The surface covered by the binder centred on a largely hydrophobic helix of the target, with neighbouring strands and loops along its edge. The target was a putative endonuclease SegE-like GIY-YIG domain-containing protein from Gammaproteobacteria, possibly just one domain of it, and the binder was a three-helix miniprotein of 66 residues. Both the structures and the verdicts on binding drawn from them were computed, not measured.

Target sequence: MEAWQYNEDWSEEELTNGSYVGFVYLFQFEDNTSYIGSKQMYKRVKDIKKLKDSSIENGWREYSSSSKIVNSKIQEGLNYTRTILWAFPTMKETLFVETALIINEGLKTGNLNLAVMHKARLPSGKDAVRIRGILQSLYEILN

Starting binder: MSEFQKEILKILFDVYKQTEDADEFVKLLSKRLLELAKEYAKKNGYEKYPAFLKSIVDKINEDLED

Predicted structure:
Amino acid sequence: MEAWQYNEDWSEEELTNGSYVGFVYLFQFEDNTSYIGSKQMYKRVKDIKKLKDSSIENGWREYSSSSKIVNSKIQEGLNYTRTILWAFPTMKETLFVETALIINEGLKTGNLNLAVMHKARLPSGKDAVRIRGILQSLYEILN
Amino acid sequence: MSEFQKEILKILFDVYKQTEDADEFVKLLSKRLLELAKEYAKKNGYEKYPAFLKSIVDKINEDLED
């Protein structure tokens, strides 16, 4: 299994510092296919408020995705990278961002996703500005 | 961004605002996307849009359980 790569500003130290419970990731294969997913980092911990010193890791270090296609490509021996893109204090945020990325990447390339987000009604509240900034950064990386 | 992608994103943000945790989020989002998939299949037949919506639903349910 290839080691996890980390998006700019991320590292294993930052990921495991006790602030995050889930991350979104990208698999990229030598045949120019790619796959976006997410992973819960600690068993039964979907919110950072529930993280304890006794919490047990959820096998994320050697994780190859739940996708049969991704696992098949790895078993066939295709060269690949796997990159942790961003981590979040809740699985709700993690799954939200994963879905937003899939909407963008699962269809034809060249769309201006950040322009649509400016026109769509965005989340309100204390985290809305942070989430919008994260999505903008990730959309720039993926486009 | 296509009209299809904009419609999904609006649903995504609405569901996020209406729910409190990951389980509620995935459940309601799945329901809304499957409803949208049925509407597209009715209008245009079963093809890439309904299949894409179903693949998102399958994926987020798998990722919630992992």

In the starting model, binder helices 1 and 2 lay along the target from Met91 to Leu107, while helix 3 and the tail reached toward the target's Tyr35, Lys46 and Ser66. Each candidate added substitutions to the best binder so far, the incumbent, and was compared with it.

The first candidate, L12N with T19Q, was predicted to bind far worse and had no reliable pose. Leu12, in binder helix 1, had rested on the target's Phe96, Thr99 and Ala100, a patch offering a polar asparagine little. The binder's loop residue Thr19 had hydrogen-bonded to target Lys92 through its backbone, which glutamine could also do, so the leucine was the likelier loss.

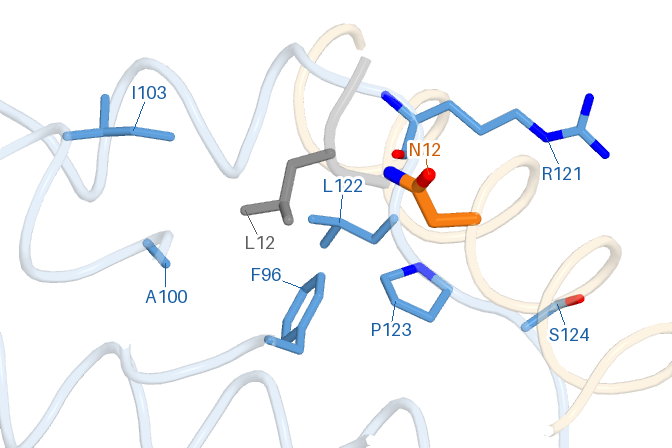
L12N overlaid on the earlier pose near target Phe96, Ala100 and Ile103, with the old side chain gray, the new one orange and target residues blue. Dashes in these pictures mark polar contacts in a single prediction; the description keeps to bonds found in a majority of the models.

With F13H and Y16L, both in helix 1, predicted affinity was much lower. Binder Phe13 had touched the target's Phe96 and Leu122, and binder Tyr16 its Lys92, Glu93, Phe96 and Pro123. No dependable complex emerged, perhaps because a more polar ring and a shorter side chain covered this area poorly.

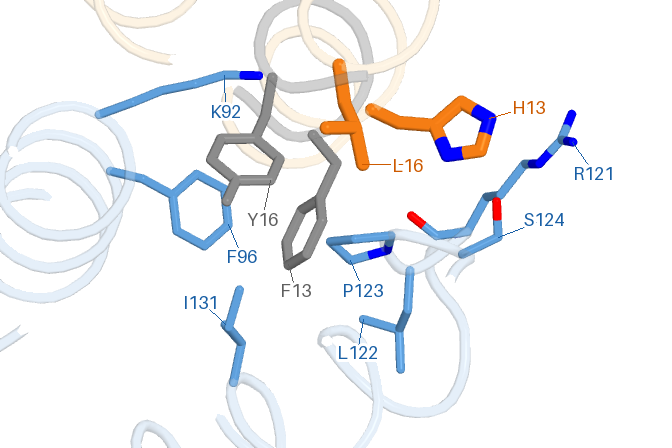
F13H and Y16L placed on the earlier pose beside target Lys92, Phe96, Leu122 and Pro123.

E62H and D66N improved the modelled interface, and this candidate became the incumbent. The pose shifted, and in helix 3 His62 lay against target Ser66, to which the glutamate had hydrogen-bonded. The binder's terminal Asn66 lost the aspartate's bond to target Tyr63, but its backbone now bonded to target Lys39 as well as Asn58. Shedding negative charge near the target's Glu98 may have helped.

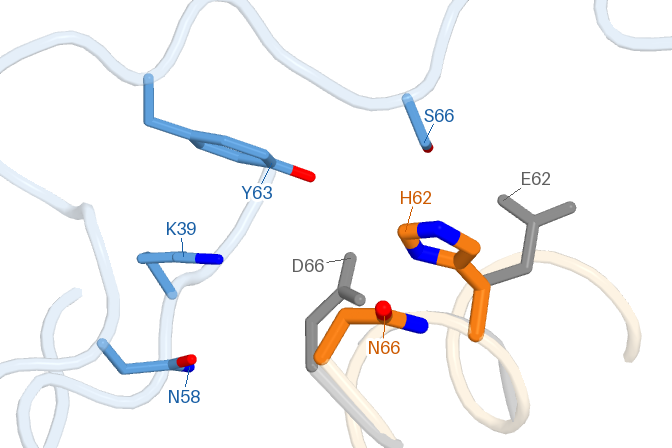
E62H and D66N with target Lys39, Asn58, Tyr63 and Ser66, the old binder overlaid on the new pose.

Q5N, E20Y and S55W together were predicted to weaken binding greatly. Gln5 in binder helix 1 had lain on target Ile103 and hydrogen-bonded to its backbone, whereas the shorter asparagine only grazed it. Binder Tyr20, like the glutamate before it, hardly reached target Lys92. Trp55 in helix 3 gained contact with target Tyr35 and Ile102, but the pose moved and binder Leu64 lost its backbone bond to target Lys46.

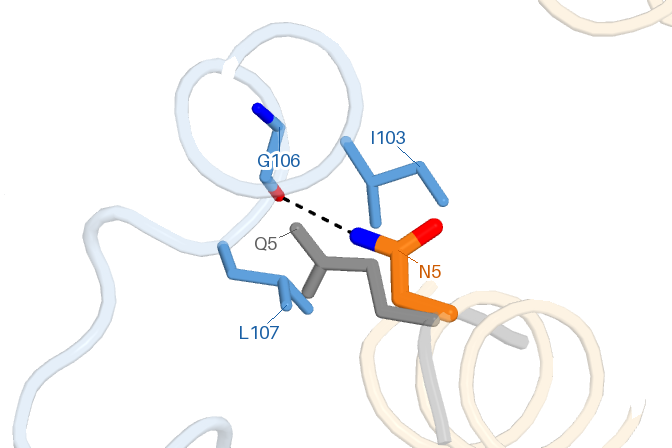
Q5N near target Ile103, Gly106 and Leu107, with the old binder superposed on the new pose.

The modelled interface deteriorated sharply with D63Y and N66H. Binder Asp63, in helix 3, had hydrogen-bonded to target Ser38 despite the like charge of target Glu98 nearby. The tyrosine lay instead on the target's Lys46, Met91 and Leu95, apparently displacing binder Leu64, and His66 lost the tail's backbone bonds. A new salt bridge from binder Asp23 to target Lys46 did not compensate.

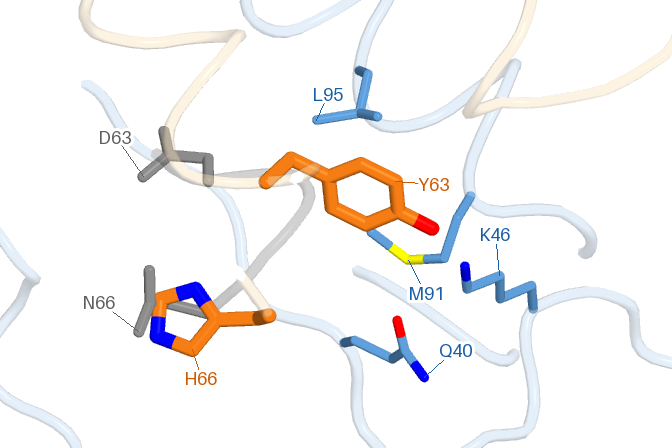
D63Y and N66H with target Gln40, Lys46, Met91 and Leu95, the old binder set onto the new pose.

For T19G, K48Q and S55D, predicted binding was heavily reduced, leaving no credible pose. Glycine may have loosened the binder loop that bonded to target Lys92. In helix 3, Lys48 had leaned on target Leu107, while Ser55 had only brushed target Asn113 and Leu114. Aspartate is also a poor helix former, so the cause remained open.

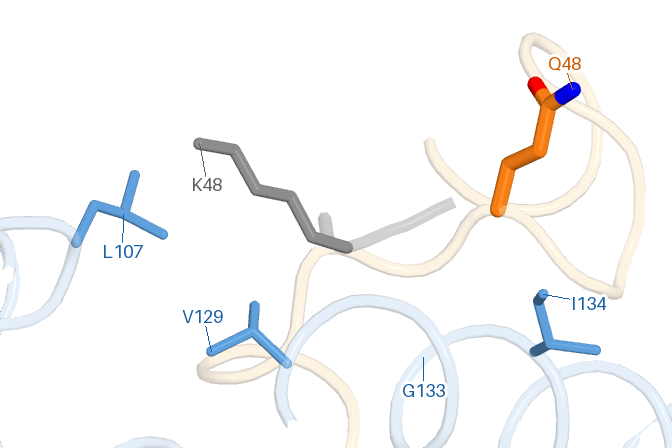
K48Q overlaid on the earlier pose, with target Leu107, Val129 and Ile134.

A candidate carrying Y16F and L29I was predicted to bind much worse and could not be placed reliably. The change was chemically small: binder Tyr16, which had lain on target Lys92, Glu93 and Phe96, lost only its hydroxyl, and Leu29 in helix 2 had scarcely met target Thr99. The contacts did not explain this, though a β-branched isoleucine might have disturbed the binder's own packing.

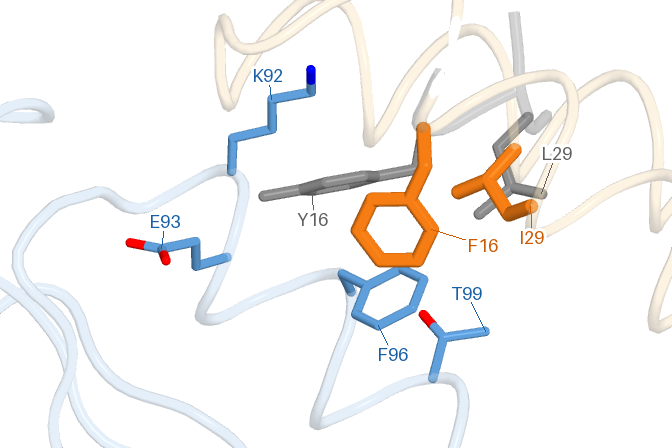
Y16F and L29I on the earlier pose, near target Lys92, Glu93, Phe96 and Thr99.

Predicted affinity was far lower with D23G and D63E. Binder Glu63 kept both the hydrogen bond to target Ser38 and the unfavorable closeness to target Glu98, and Gly23 gave up only a faint contact with target Lys46. These contacts offered no clear explanation, although glycine could have destabilized helix 2.

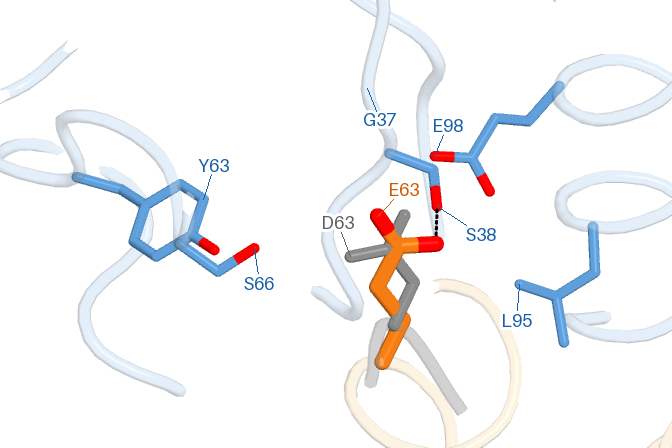
D63E among target Ser38, Tyr63, Ser66, Leu95 and Glu98.

Pairing L9E with D63F made the modelled interface deteriorate severely, and its geometry became uncertain. Leu9 in binder helix 1 had sat against target Ile103, where burying a carboxylate would probably be costly. Phenylalanine at binder position 63 removed a charge near target Glu98 but could not hydrogen-bond to Ser38 through its side chain.

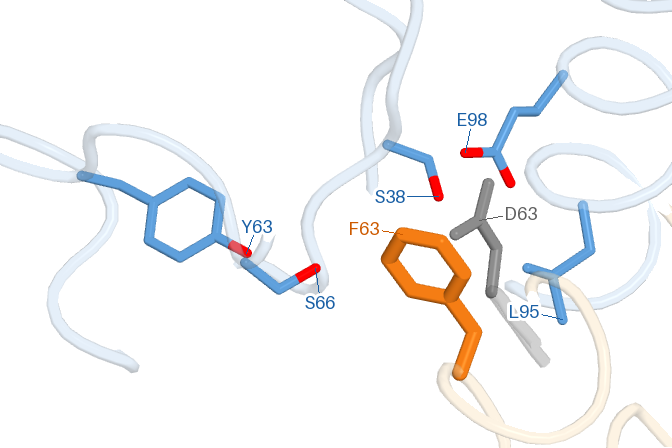
D63F beside target Ser38, Tyr63, Leu95 and Glu98.

E20W and D63Y were predicted to weaken binding substantially, with no trustworthy pose. Binder Glu20 had been marginal to the interface, just reaching target Lys92, while Asp63 had bonded to target Ser38. Every replacement of Asp63, large or conservative, had accompanied a steep drop. That suggested the short aspartate fitted its site, though it was never changed alone.

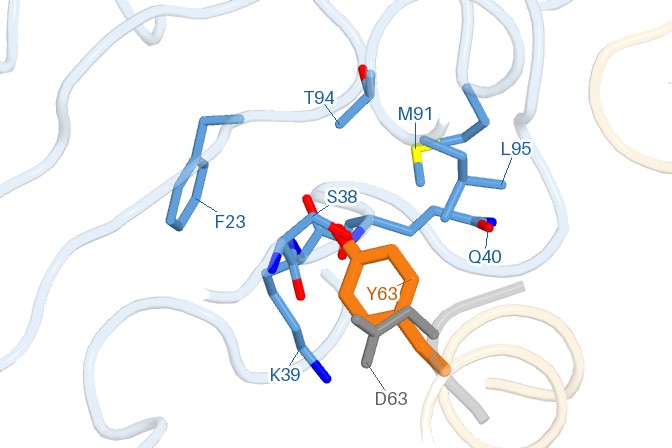
D63Y superposed on the earlier pose, with target Ser38, Lys39, Met91 and Leu95.

With A51I and I60L in helix 3, predicted binding was improved, and the pair was carried forward. Binder Ile60 had only skimmed target Leu95, Glu98 and Thr99, whereas leucine settled against Leu95, plausibly because its branch lies farther from the backbone. Binder Ile51 made no lasting contact, losing the alanine's slight touch on target Leu114, so any contribution from it was probably indirect.

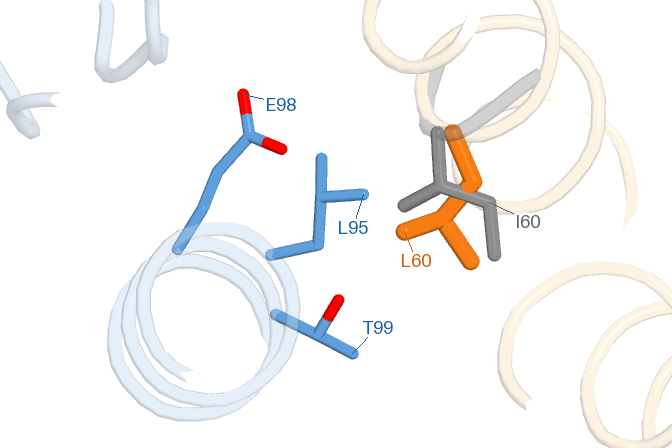
I60L next to target Leu95, Glu98 and Thr99.

F13L, D21R and H62I gave a much lower predicted affinity and no convincing complex. The binder lost the ring of Phe13 on target Phe96 and that of His62 on target Ser66, while a charge was reversed in the loop near target Lys92. Both histidine and leucine at position 13 had now appeared in poor candidates, consistent with a preference for phenylalanine.

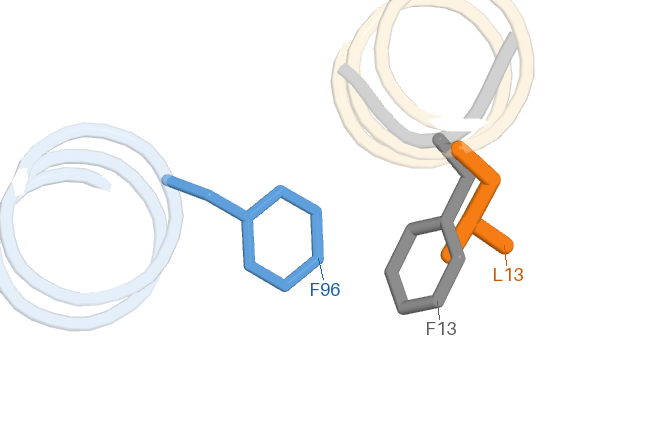
F13L overlaid on the earlier pose beside target Phe96.

Predicted binding was greatly reduced by Y16R with T19V, and the pose was unresolved. Binder Tyr16 had covered target Lys92 and Phe96, and both it and Thr19 had made backbone hydrogen bonds to Lys92. Arginine brought a positive charge toward that lysine, and valine removed a hydroxyl that may have shaped the binder's loop.

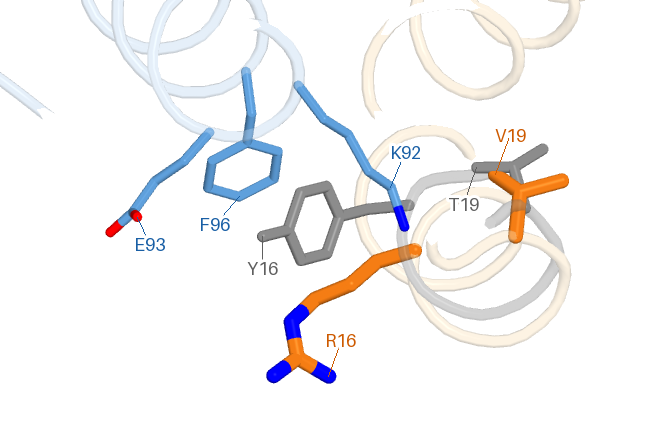
Y16R and T19V placed on the earlier pose, with target Lys92, Glu93 and Phe96.

The combination of K48I, L53I and K59Q, all in helix 3, was predicted to bind better and took over as incumbent. Binder Lys59 had formed a salt bridge with target Glu98 and a hydrogen bond with Tyr35. Glutamine, able both to donate and to accept, bonded to the target's Tyr35, Glu98, Asn113 and Ile36 backbone, a network that may have outweighed the lost charge pair. Binder Ile48 touched target Leu114 where the lysine had touched Leu107, and position 53 stayed off the interface.

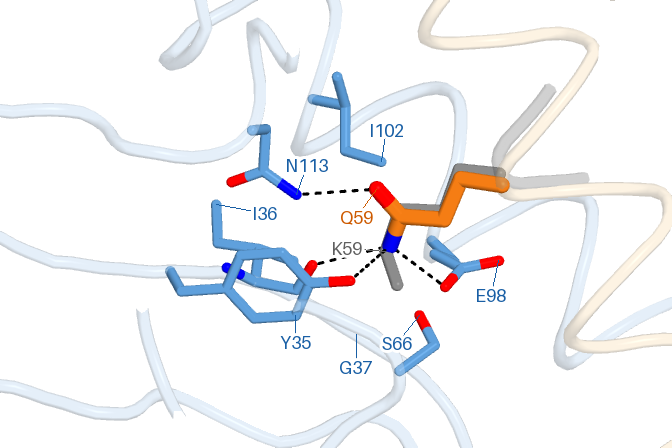
K59Q among target Tyr35, Ile36, Glu98 and Asn113.

F52Q and L64F, also in helix 3, were predicted to strengthen binding and were kept. Binder Phe52 had spread over target Ile102, Gly106, Leu107 and Leu114; the glutamine stayed against Leu114 and hydrogen-bonded to its backbone. Binder Phe64 preserved the leucine's contacts with target Lys46 and Leu95. Elsewhere, binder Gln5 gained target Leu107, Ile48 gained Val116, and Ile56 exchanged Ile102 for Leu114, so repacking may have mattered as much as the new bond.

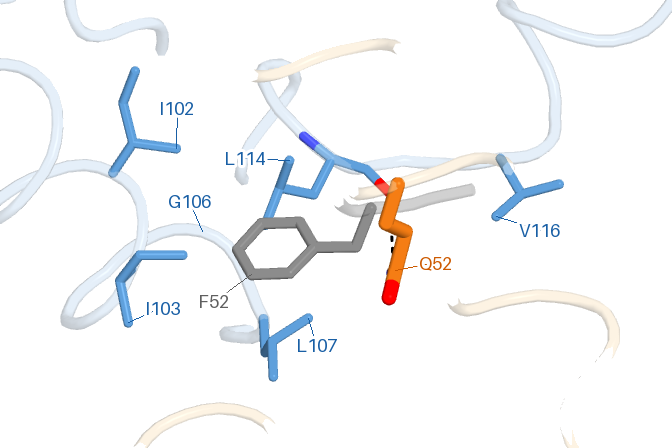
F52Q with target Ile102, Leu107, Leu114 and Val116.

After F25G and H62F, the modelled interface deteriorated drastically and no firm pose remained. Phe25 in binder helix 2 had lain across target Lys92, Leu95 and Phe96, so glycine presumably left a cavity and a floppier helix. Phenylalanine in place of binder His62 also put a nonpolar ring by target Ser66.

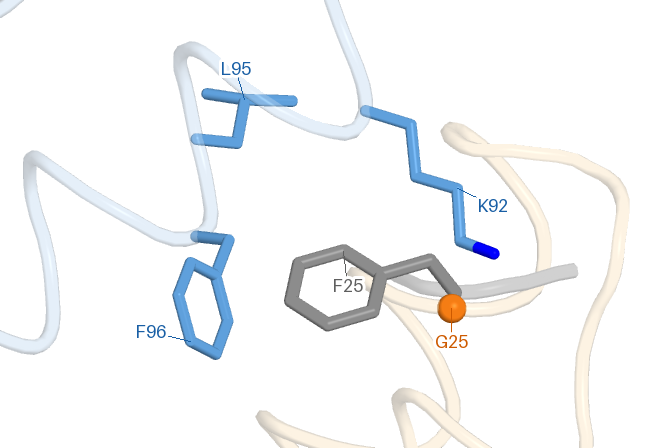
F25G overlaid on the earlier pose near target Lys92, Leu95 and Phe96.

Q5Y with L60N was predicted to bind far worse, without a dependable pose. Tyrosine lacked the amide through which binder Gln5 bonded to the backbone of target Ile103, and asparagine replaced the nonpolar contact of binder Leu60 with target Leu95. Either loss could have been responsible.

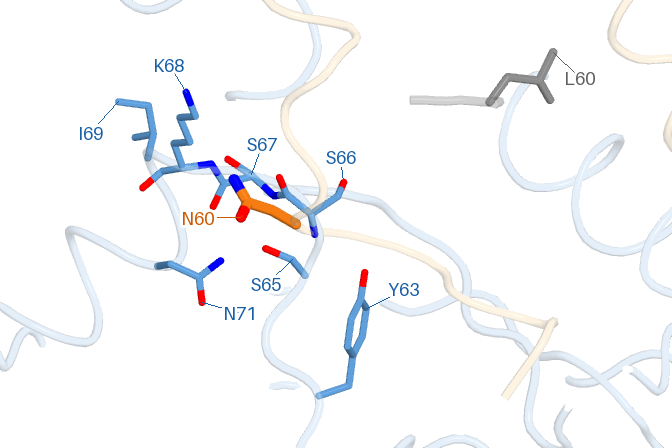
L60N superposed on the earlier pose, with target Tyr63, Ser66, Lys68 and Ile69.

Predicted affinity was again much lower for F25M and L60E, whose placement was uncertain. Both binder positions had contacted target Leu95. Methionine stayed hydrophobic but lacked the flat ring of Phe25, and glutamate put a charge at a nonpolar site near target Glu98. As with asparagine, polarity at position 60 seemed a poor match.

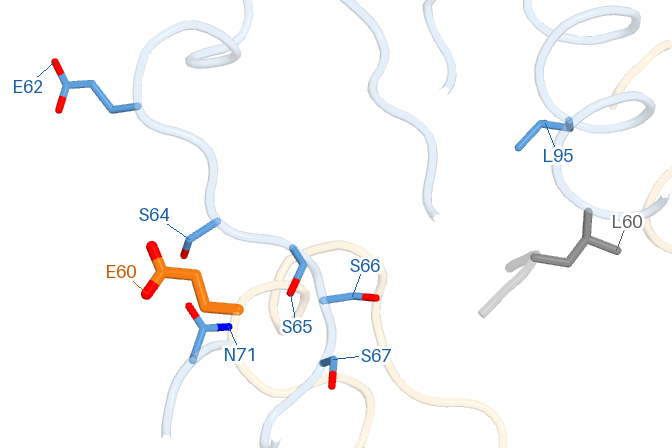
L60E on the earlier pose, with target Ser64, Ser66, Asn71 and Leu95.

F4L, Y16R and D21E were predicted to weaken binding severely and yielded no reliable complex. Leucine shrank the helix 1 side chain that rested on target Leu107, while the acidic swap involved a loop position that only grazed target Lys92. Arginine once more replaced binder Tyr16 over target Lys92 and Phe96, making it a plausible, though unisolated, cause.

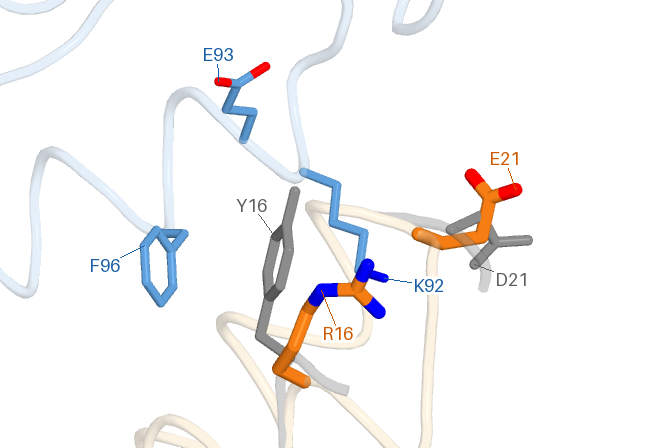
Y16R and D21E overlaid on the earlier pose beside target Lys92, Glu93 and Phe96.

The best design overall was the incumbent produced by F52Q and L64F, which also carried K48I, A51I, L53I, K59Q, I60L, E62H and D66N. It was predicted to bind far better than the starting binder, and its interface was modelled with confidence.

Final binder: MSEFQKEILKILFDVYKQTEDADEFVKLLSKRLLELAKEYAKKNGYEIYPIQIKSIVDQLNHDFEN

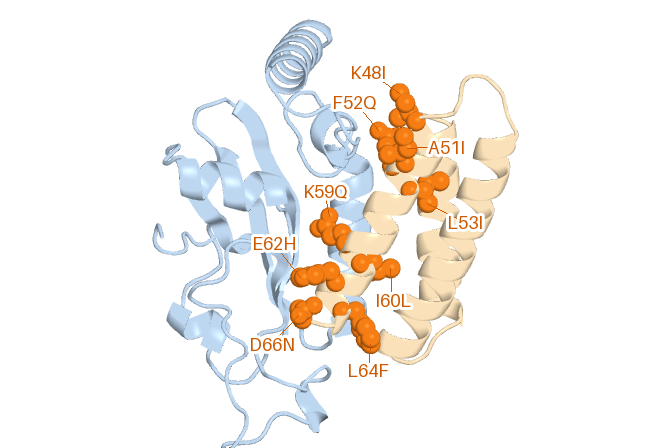
The final complex, with the target pale blue, the binder pale orange and side chains that differ from the start as orange spheres.

Substitutions always came in groups, so preferences at single positions were inferences. The predictions favored keeping the binder's hydrophobic cover on the target helix: Phe13, Tyr16 and Phe25 around target Phe96, Leu12 on Phe96, Thr99 and Ala100, Ile8 and Leu9 on Ile103, and Phe4 on Leu107. They also favored Gln5 for reaching the backbone of target Ile103, and an unaltered binder loop around Thr19 beside target Lys92.

All the predicted gains came from helix 3 and the tail. There, target Leu95 was best served by leucine at binder position 60 and a large hydrophobe at 64, and target Val116 and Leu114 by isoleucines at 48 and 56. The target's polar edge suited neutral hydrogen-bonding residues: Gln52 by the Leu114 backbone, Gln59 by Tyr35, Glu98 and Asn113, His62 by Ser66, and Asn66 by Lys39 and Asn58. The predictions argued against polar or charged side chains at binder positions 9, 12 and 60, changes to the aromatics at 13, 16 and 25, glycine in or between helices 1 and 2, and replacing Asp63, even though it sat near the like charge of target Glu98.